The site on this DUF4383 domain-containing protein from Halobacteria poses a problem of mixed chemistry. A binder has to cover a broad helical surface rich in leucine and phenylalanine while also accommodating the charged side chains and polar loops around its rim.

Target sequence: MTRTRSYSDAERPERTERTPSVTDSVRRFGFVHAFAGLAGLVGPAVEGNDDGLVNTEPGLFLGVVAVNGPHALFHLLWGLLGLSASRDEGSARRHALLSAVVFATLAAVGWRRFGFERGVHRIGVFAVDGWGNLGHAIVSVLGLRTAMRS

Starting design, a 74-residue minibinder of two helices joined by a loop: MSKEEKKQLKAFIFQARAAIRLIRLLLPEYEYYAKNTDDDDDKDTFKDTIDALKVMLAIVERVLKAAEKENEKQ

Structure prediction before any mutation:
Amino acid sequence: MTRTRSYSDAERPERTERTPSVTDSVRRFGFVHAFAGLAGLVGPAVEGNDDGLVNTEPGLFLGVVAVNGPHALFHLLWGLLGLSASRDEGSARRHALLSAVVFATLAAVGWRRFGFERGVHRIGVFAVDGWGNLGHAIVSVLGLRTAMRS
Amino acid sequence: MSKEEKKQLKAFIFQARAAIRLIRLLLPEYEYYAKNTDDDDDKDTFKDTIDALKVMLAIVERVLKAAEKENEKQ
């Protein structure tokens, strides 16, 4: 009887030596959303918002993706919800699945309204463009993969 | 200010207030976790999270105050 897996391998699931857990992934996504949101609030990081403390005007974040204050704050809020949800695996999975749904919806709506067109467009109060919507689609895929992880 | 800009300013204020409330709820939870975990790596992660939350709070409080002042001019 030749075995493909030893007993010691089965005894040693160690998070630091493996693929990140669902809670770790959701926490990391939470930080990425939160700090991307904060960066979108800072005038020097957004073209056309050189002097504003409050970034309510639409602009290009780092010259690439369209953002305004409500859009940036939505990412900050989503990030904070992720940090809250990362406290246990069940909440983290639900948040990851909700991320997949919400960001897929944003991606679909943005695709329908302006495709890949650059420049400032709107989904409700959010300033968005084609590159930002590609980002939403990517977030949706990552959220779904995280929610389905064993 | 245009009707659309006023709508965006109201959304901004609502979202900033919600963010502050959520940060103030998370801070004591992460402080508890940092005090009560046995794992040094987890303790460091929780302390880093506390520091990040404090930075976020300071920034959002400043931008909220500025947004409220702008809203009062309207």

Every structure and binding effect described here is computed, not measured. Each round alters the best design so far, and its substitutions are carried forward only if predicted binding improves.

Round 1 tries A19L+Y30W in the binder's first helix, where Ala19 rests against target Leu77 and Tyr30 hydrogen-bonds to the backbone of target Leu83. With this pair, the binder is predicted to hold the target less firmly. No reliable bound structure emerges, so the new contacts are unknown. Either larger side chain could crowd the interface, but their effects cannot be separated.

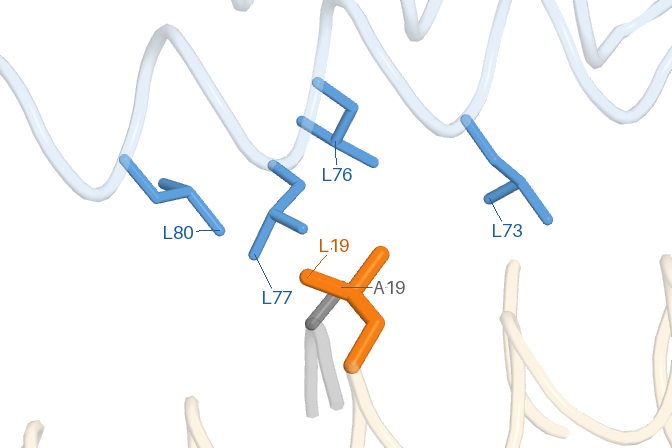
A19L beside target Leu73, Leu76, Leu77 and Leu80, with the old side chain in gray, the new one in orange and target residues in blue. The close-ups each come from a single predicted structure, whose polar contacts are dashed; the discussion ignores those that don't recur across predictions.

Round 2 makes F12I in the first helix, where Phe12 touches target Leu41, Val54, Gly69 and Leu73. With F12I, the binder is expected to bind far more avidly, and the substitution is kept. Ile12 retains target Gly69 and Leu73, gives up the other two and adds target Pro70, which binder Gln8 now also touches. The smaller, branched side chain probably lets this part of the helix settle more snugly than the aromatic ring does.

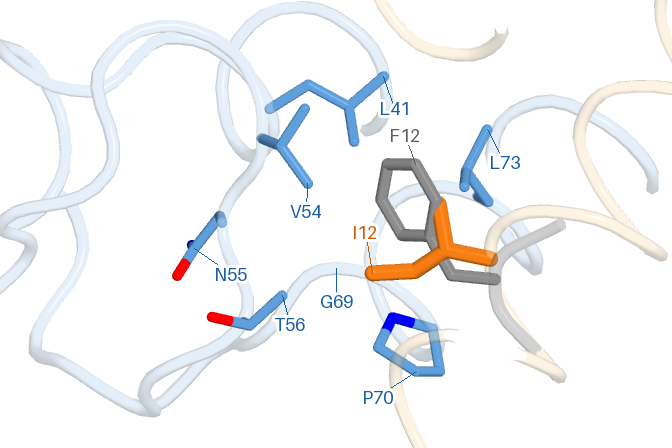
F12I among target Leu41, Val54, Gly69, Pro70 and Leu73.

Round 3 introduces L26P farther along that helix, where Leu26 lies against target Ser84. Our model estimates that L26P greatly diminishes binding, and it cannot place the binder with confidence. Proline lacks the amide hydrogen needed for a helical hydrogen bond, so a distorted binding helix is the likely cause.

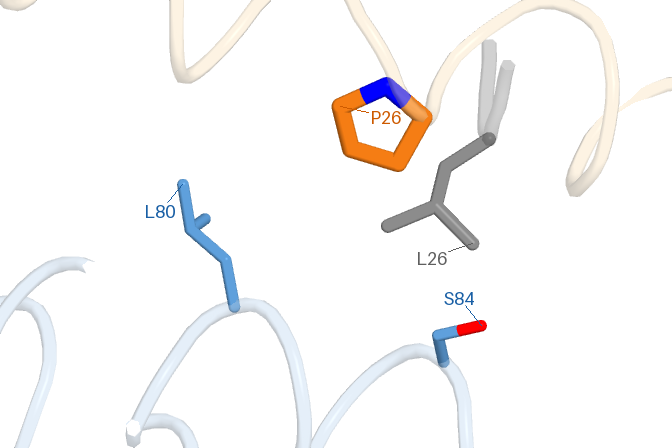
L26P near target Leu80 and Ser84.

Round 4 combines A18L+L22V+D42F. In the first helix, Ala18 grazes target Leu77 and Leu22 meets target Leu80 and Leu81; Asp42, in the second, has no stable partner on the target. Relative to the best design so far, predicted binding deteriorates. Leu18 makes fuller contact with target Leu77, Val22 reaches only target Leu80, and Phe42 finds no lasting contact. Shortening residue 22 may cost more than enlarging residue 18 gains, though neither change is tested alone.

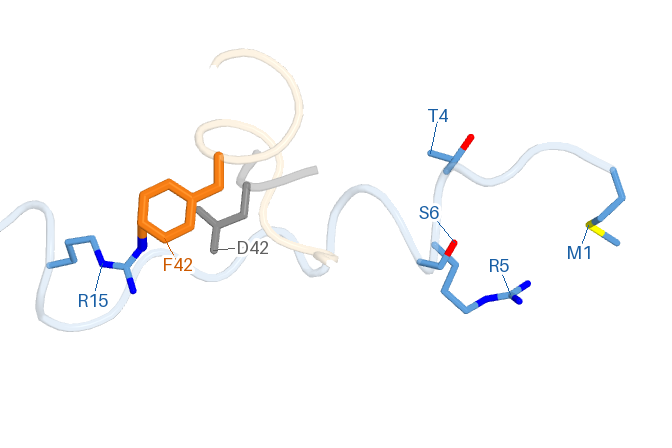
D42F with target Met1, Thr4, Arg5, Ser6 and Arg15.

Round 5 tests D39W in the binder's connecting loop, where Asp39 makes no consistent contact with the target. In the prediction, D39W appears to impair binding severely, leaving the bound arrangement uncertain. Interface contacts do not explain this. Aspartate often stabilizes turns and helix starts, so tryptophan may disturb the binder's own fold.

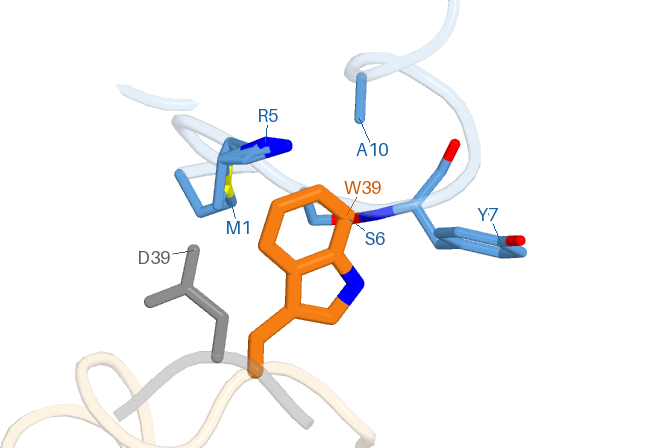
D39W, laid onto the earlier design's pose, with target Met1, Arg5, Ser6, Tyr7 and Ala10.

Round 6 makes E29A in the first helix, where Glu29 forms a salt bridge with target Arg87. The E29A variant is predicted to bind far less strongly and yields no dependable complex. Alanine has neither the charge nor the reach of glutamate, which suggests that the ion pair helps anchor this end of the helix.

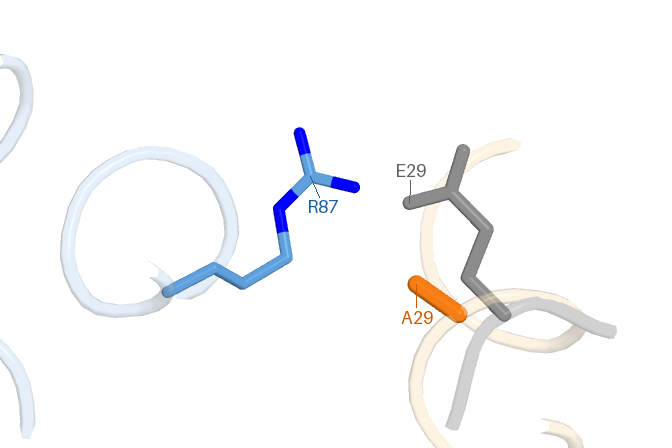
E29A, superimposed on the earlier design's pose, with target Arg87.

Round 7 replaces the same partner of target Arg87 through E29Y. With E29Y, the modelled binder holds the target much less firmly, and its placement is again unresolved. Tyrosine is large and can form hydrogen bonds, but like alanine it is neutral, so the missing negative charge would account for both results.

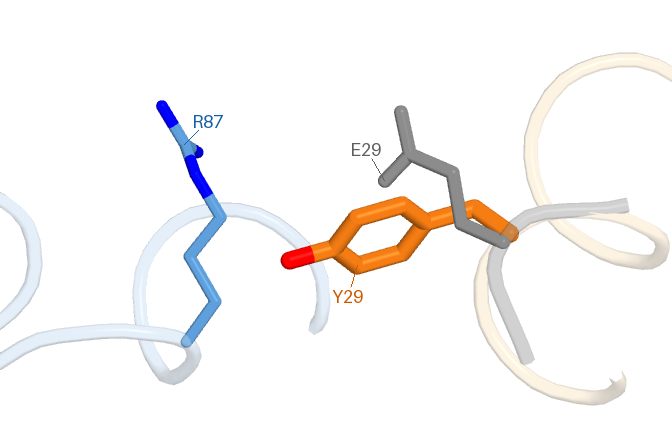
E29Y with target Arg87.

Round 8 tries E29P+A67P, changing that salt-bridging glutamate along with Ala67, which brushes target Val54 from the second helix. With both prolines, the binder is expected to bind far less avidly, and no trustworthy pose results. Losing the charge at binder position 29 could be enough, and a proline in each helix may add backbone strain.

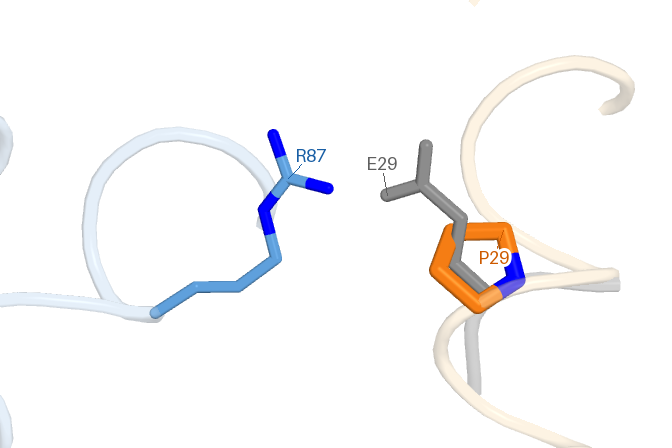
E29P, laid onto the earlier design's pose, with target Arg87.

Round 9 alters the second helix with A52S+V60M+A67L. Ala52 sits against target Phe35, Val60 lightly touches target Leu38 and Leu76, and Ala67 just reaches target Val54. Our model estimates that the combination sharply diminishes binding, and it offers no reliable new contacts. A hydroxyl beside a nonpolar ring may be unfavorable, or the two larger side chains may not fit; no single substitution can be blamed.

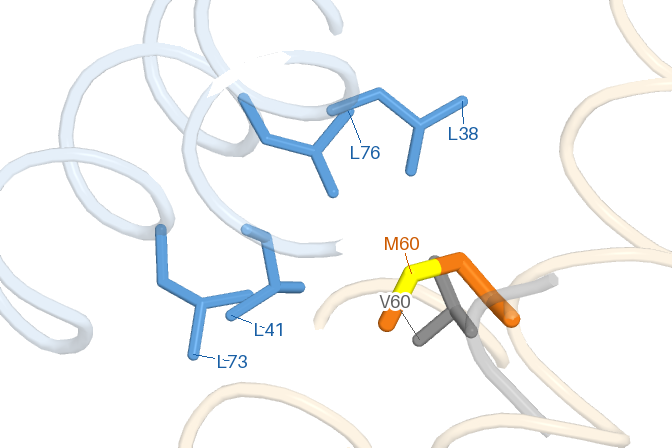
V60M among target Leu38, Leu41, Leu73 and Leu76.

Round 10 applies E5K+T45E. Glu5, in the first helix, lies near the similarly charged target Glu57, while Thr45, in the second, rests on target Arg27. Relative to the best design so far, computed binding improves greatly, and both substitutions are carried forward with F12I. Lys5 lies against target Thr56, and Glu45 forms a salt bridge with target Arg27. Binder Gln8 and Leu26 also gain contacts with target Thr56 and Leu83, respectively. Relieving a repulsion at one end of the site and adding an attraction at the other plausibly explains the gain, though their shares are unknown.

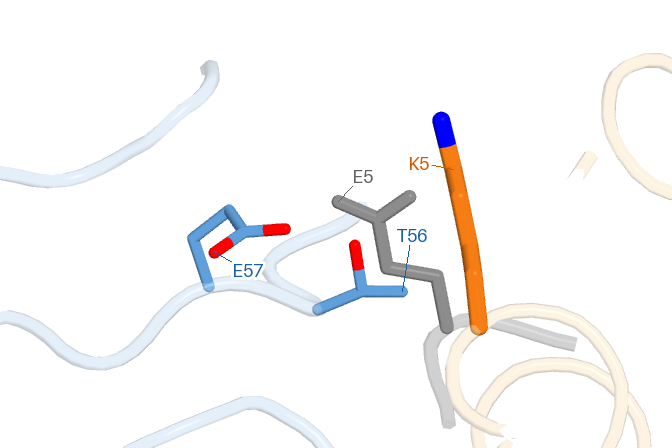
E5K beside target Thr56 and Glu57.

Round 11 tests A11V+E45D. Ala11, in the first helix, skims target Pro70 and Val125, and Glu45 pairs with target Arg27. The combination appears to have essentially no effect on predicted binding and is not kept. Val11 settles against target Pro70, but the shorter Asp45 loses the salt bridge and hardly reaches the arginine, and binder Leu26 parts from target Leu83. Either the gains and losses cancel, or this salt bridge contributes little.

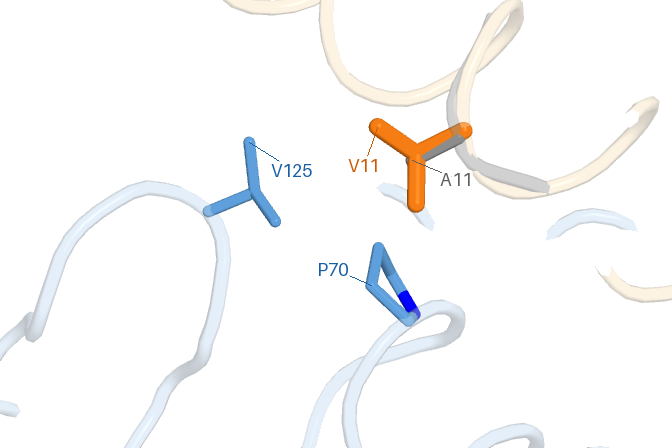
A11V with target Pro70 and Val125.

Round 12 makes V63S in the second helix, where Val63 contacts target Leu53. The V63S variant is predicted to bind about as strongly, so valine stays. Ser63 still touches that leucine and adds a hydrogen bond to its backbone. Beside a target loop with an available backbone group, a polar bond may compensate for lost nonpolar surface.

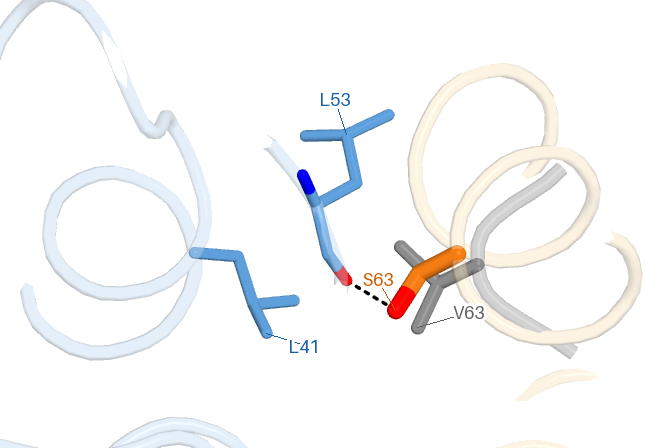
V63S near target Leu41 and Leu53.

Round 13 combines Q8S+L22I+D40T. In the first helix, Gln8 touches target Thr56 and Pro70 and hydrogen-bonds to target Asn68 and the Thr56 backbone, while Leu22 spans target Leu80 and Leu81. Asp40, in the second, has no regular target contact. With these substitutions, the binder is predicted to hold the target less firmly. Ser8 keeps the packing but loses both hydrogen bonds, Ile22 retains only target Leu80, and Thr40 remains unengaged. Elsewhere, binder Met56 gains target Phe31 and binder Leu26 loses target Leu83. As in round 4, a beta-branched residue at position 22 misses target Leu81, which hints that leucine's shape matters, although the other changes may contribute.

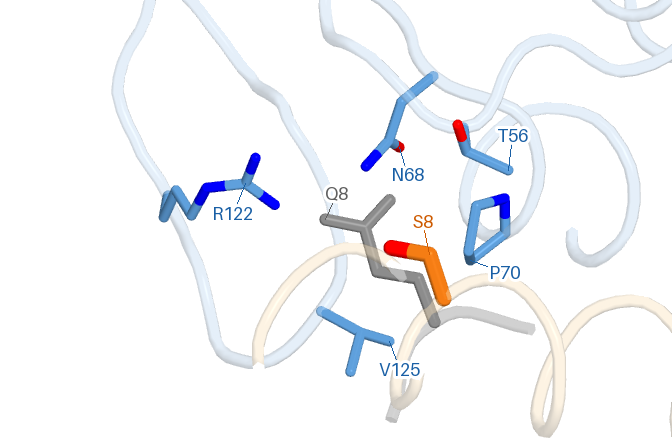
Q8S with target Thr56, Asn68, Pro70, Arg122 and Val125.

Round 14 tries D41L near the start of the second helix, where Asp41 has no persistent target contact. With D41L, the binder is expected to bind much as before, and the substitution is dropped. Leu41 of the binder finds no partner either, which probably explains the indifference. Binder Glu29 loses its packing against target Arg87 at no evident cost.

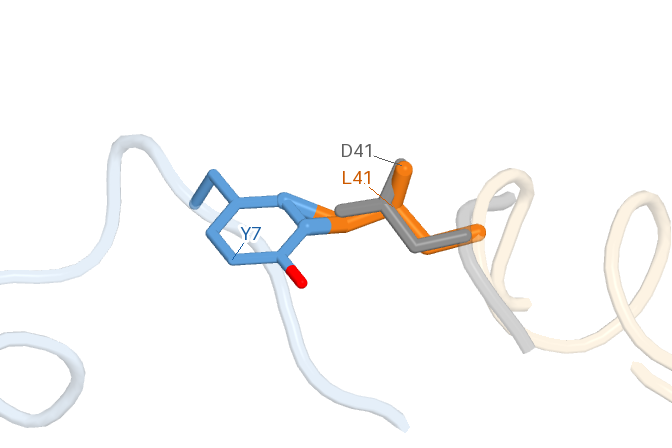
D41L with target Tyr7.

Round 15 changes the first helix with E4L+Q8T+Y30N. Glu4 lies along target Arg122 and forms a salt bridge with it. Gln8 touches target Thr56 and Pro70 and hydrogen-bonds to target Asn68 and the Thr56 backbone, and Tyr30 bonds to the backbone of target Leu83. Our model estimates that the combination boosts binding, and all three are kept. Leu4 still rests on target Arg122, Thr8 fits against target Thr56, Pro70 and Val125, and Asn30 has no stable target contact. The salt bridge and those hydrogen bonds are gone, as is the contact of binder Leu26 with target Leu83. Polar bonds carry a cost in shedding water, so compact packing may serve better here. Threonine reaches target Val125, which serine in round 13 does not, but the credit belongs to the set.

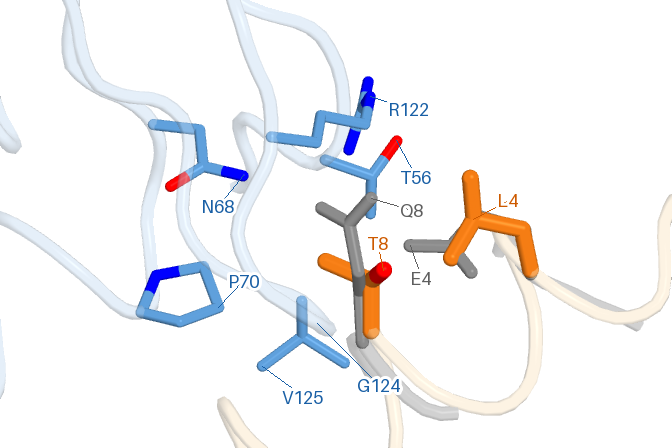
Q8T and E4L among target Thr56, Asn68, Pro70, Arg122 and Val125.

Round 16 introduces A11P+M56R+A67K. Ala11 grazes target Pro70 and Val125; in the second helix, Met56 nestles among target Ala34, Phe35, Leu38 and Leu76, and Ala67 meets target Val54. Relative to the best design so far, predicted binding deteriorates sharply, with no credible bound structure. Burying arginine in a nonpolar patch and putting proline in a helix are both plausible causes, and the lysine's role is unknown.

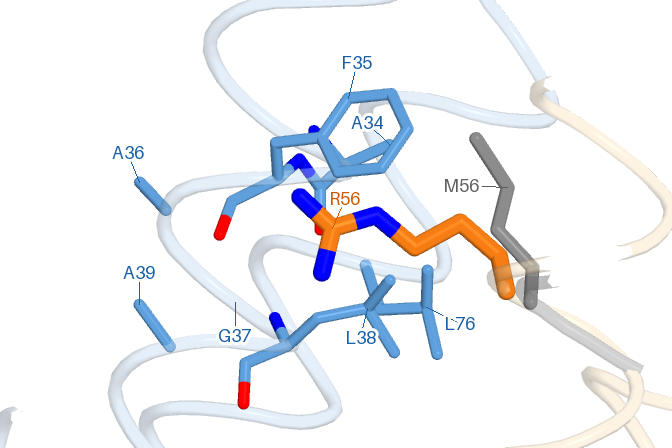
M56R, superimposed on the earlier design's pose, with target Ala34, Phe35, Leu38 and Leu76.

The best design overall comes from round 15 and carries E4L+E5K+Q8T+F12I+Y30N+T45E. It is predicted to bind far better than the starting design, and its interface is modelled with confidence.

Final sequence: MSKLKKKTLKAIIFQARAAIRLIRLLLPENEYYAKNTDDDDDKDEFKDTIDALKVMLAIVERVLKAAEKENEKQ

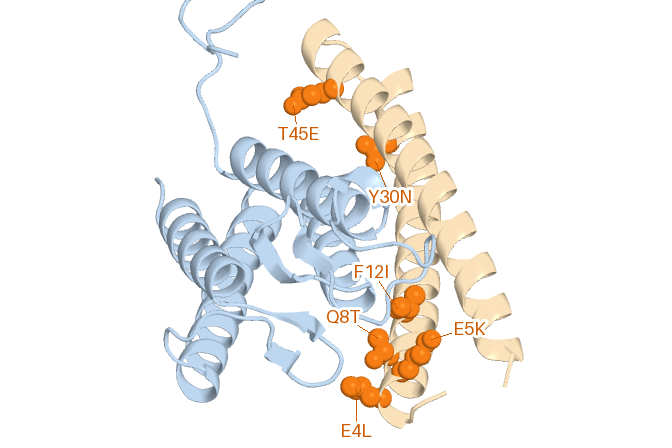
The whole final complex, with the target in pale blue, the binder in pale orange and side chains that differ from the start as orange spheres.

The predictions favor two intact helices that present a mostly aliphatic face to this target. On the first, the clearest preference is for isoleucine over phenylalanine at position 12, against target Gly69, Pro70 and Leu73. Binder Gln15, never varied, hydrogen-bonds to the backbone of target Pro70. Binder Ala19, Leu22, Ile23 and Leu26 cover target Leu77, Leu80, Leu81 and Ser84, with leucine apparently the best shape of those tried at 22. On the second helix, Thr49, a small Ala52, a long nonpolar Met56 and Ile59 cover the patch around target Phe31, Phe35 and Leu38, while position 63 accepts valine or serine.

At the rim, the predictions strongly favor glutamate at binder position 29, opposite target Arg87. With support only from combined substitutions, they also favor Lys5 in place of an acid near target Glu57, Glu45 facing target Arg27, Leu4 along target Arg122 and a compact Thr8 among target Thr56, Pro70 and Val125. The hydrogen bond from binder position 30 seems dispensable. They argue against proline within the helices, a neutral residue at 29, tryptophan in place of the binder's loop residue Asp39 and, less directly, a charge at 56 or a polar group at 52.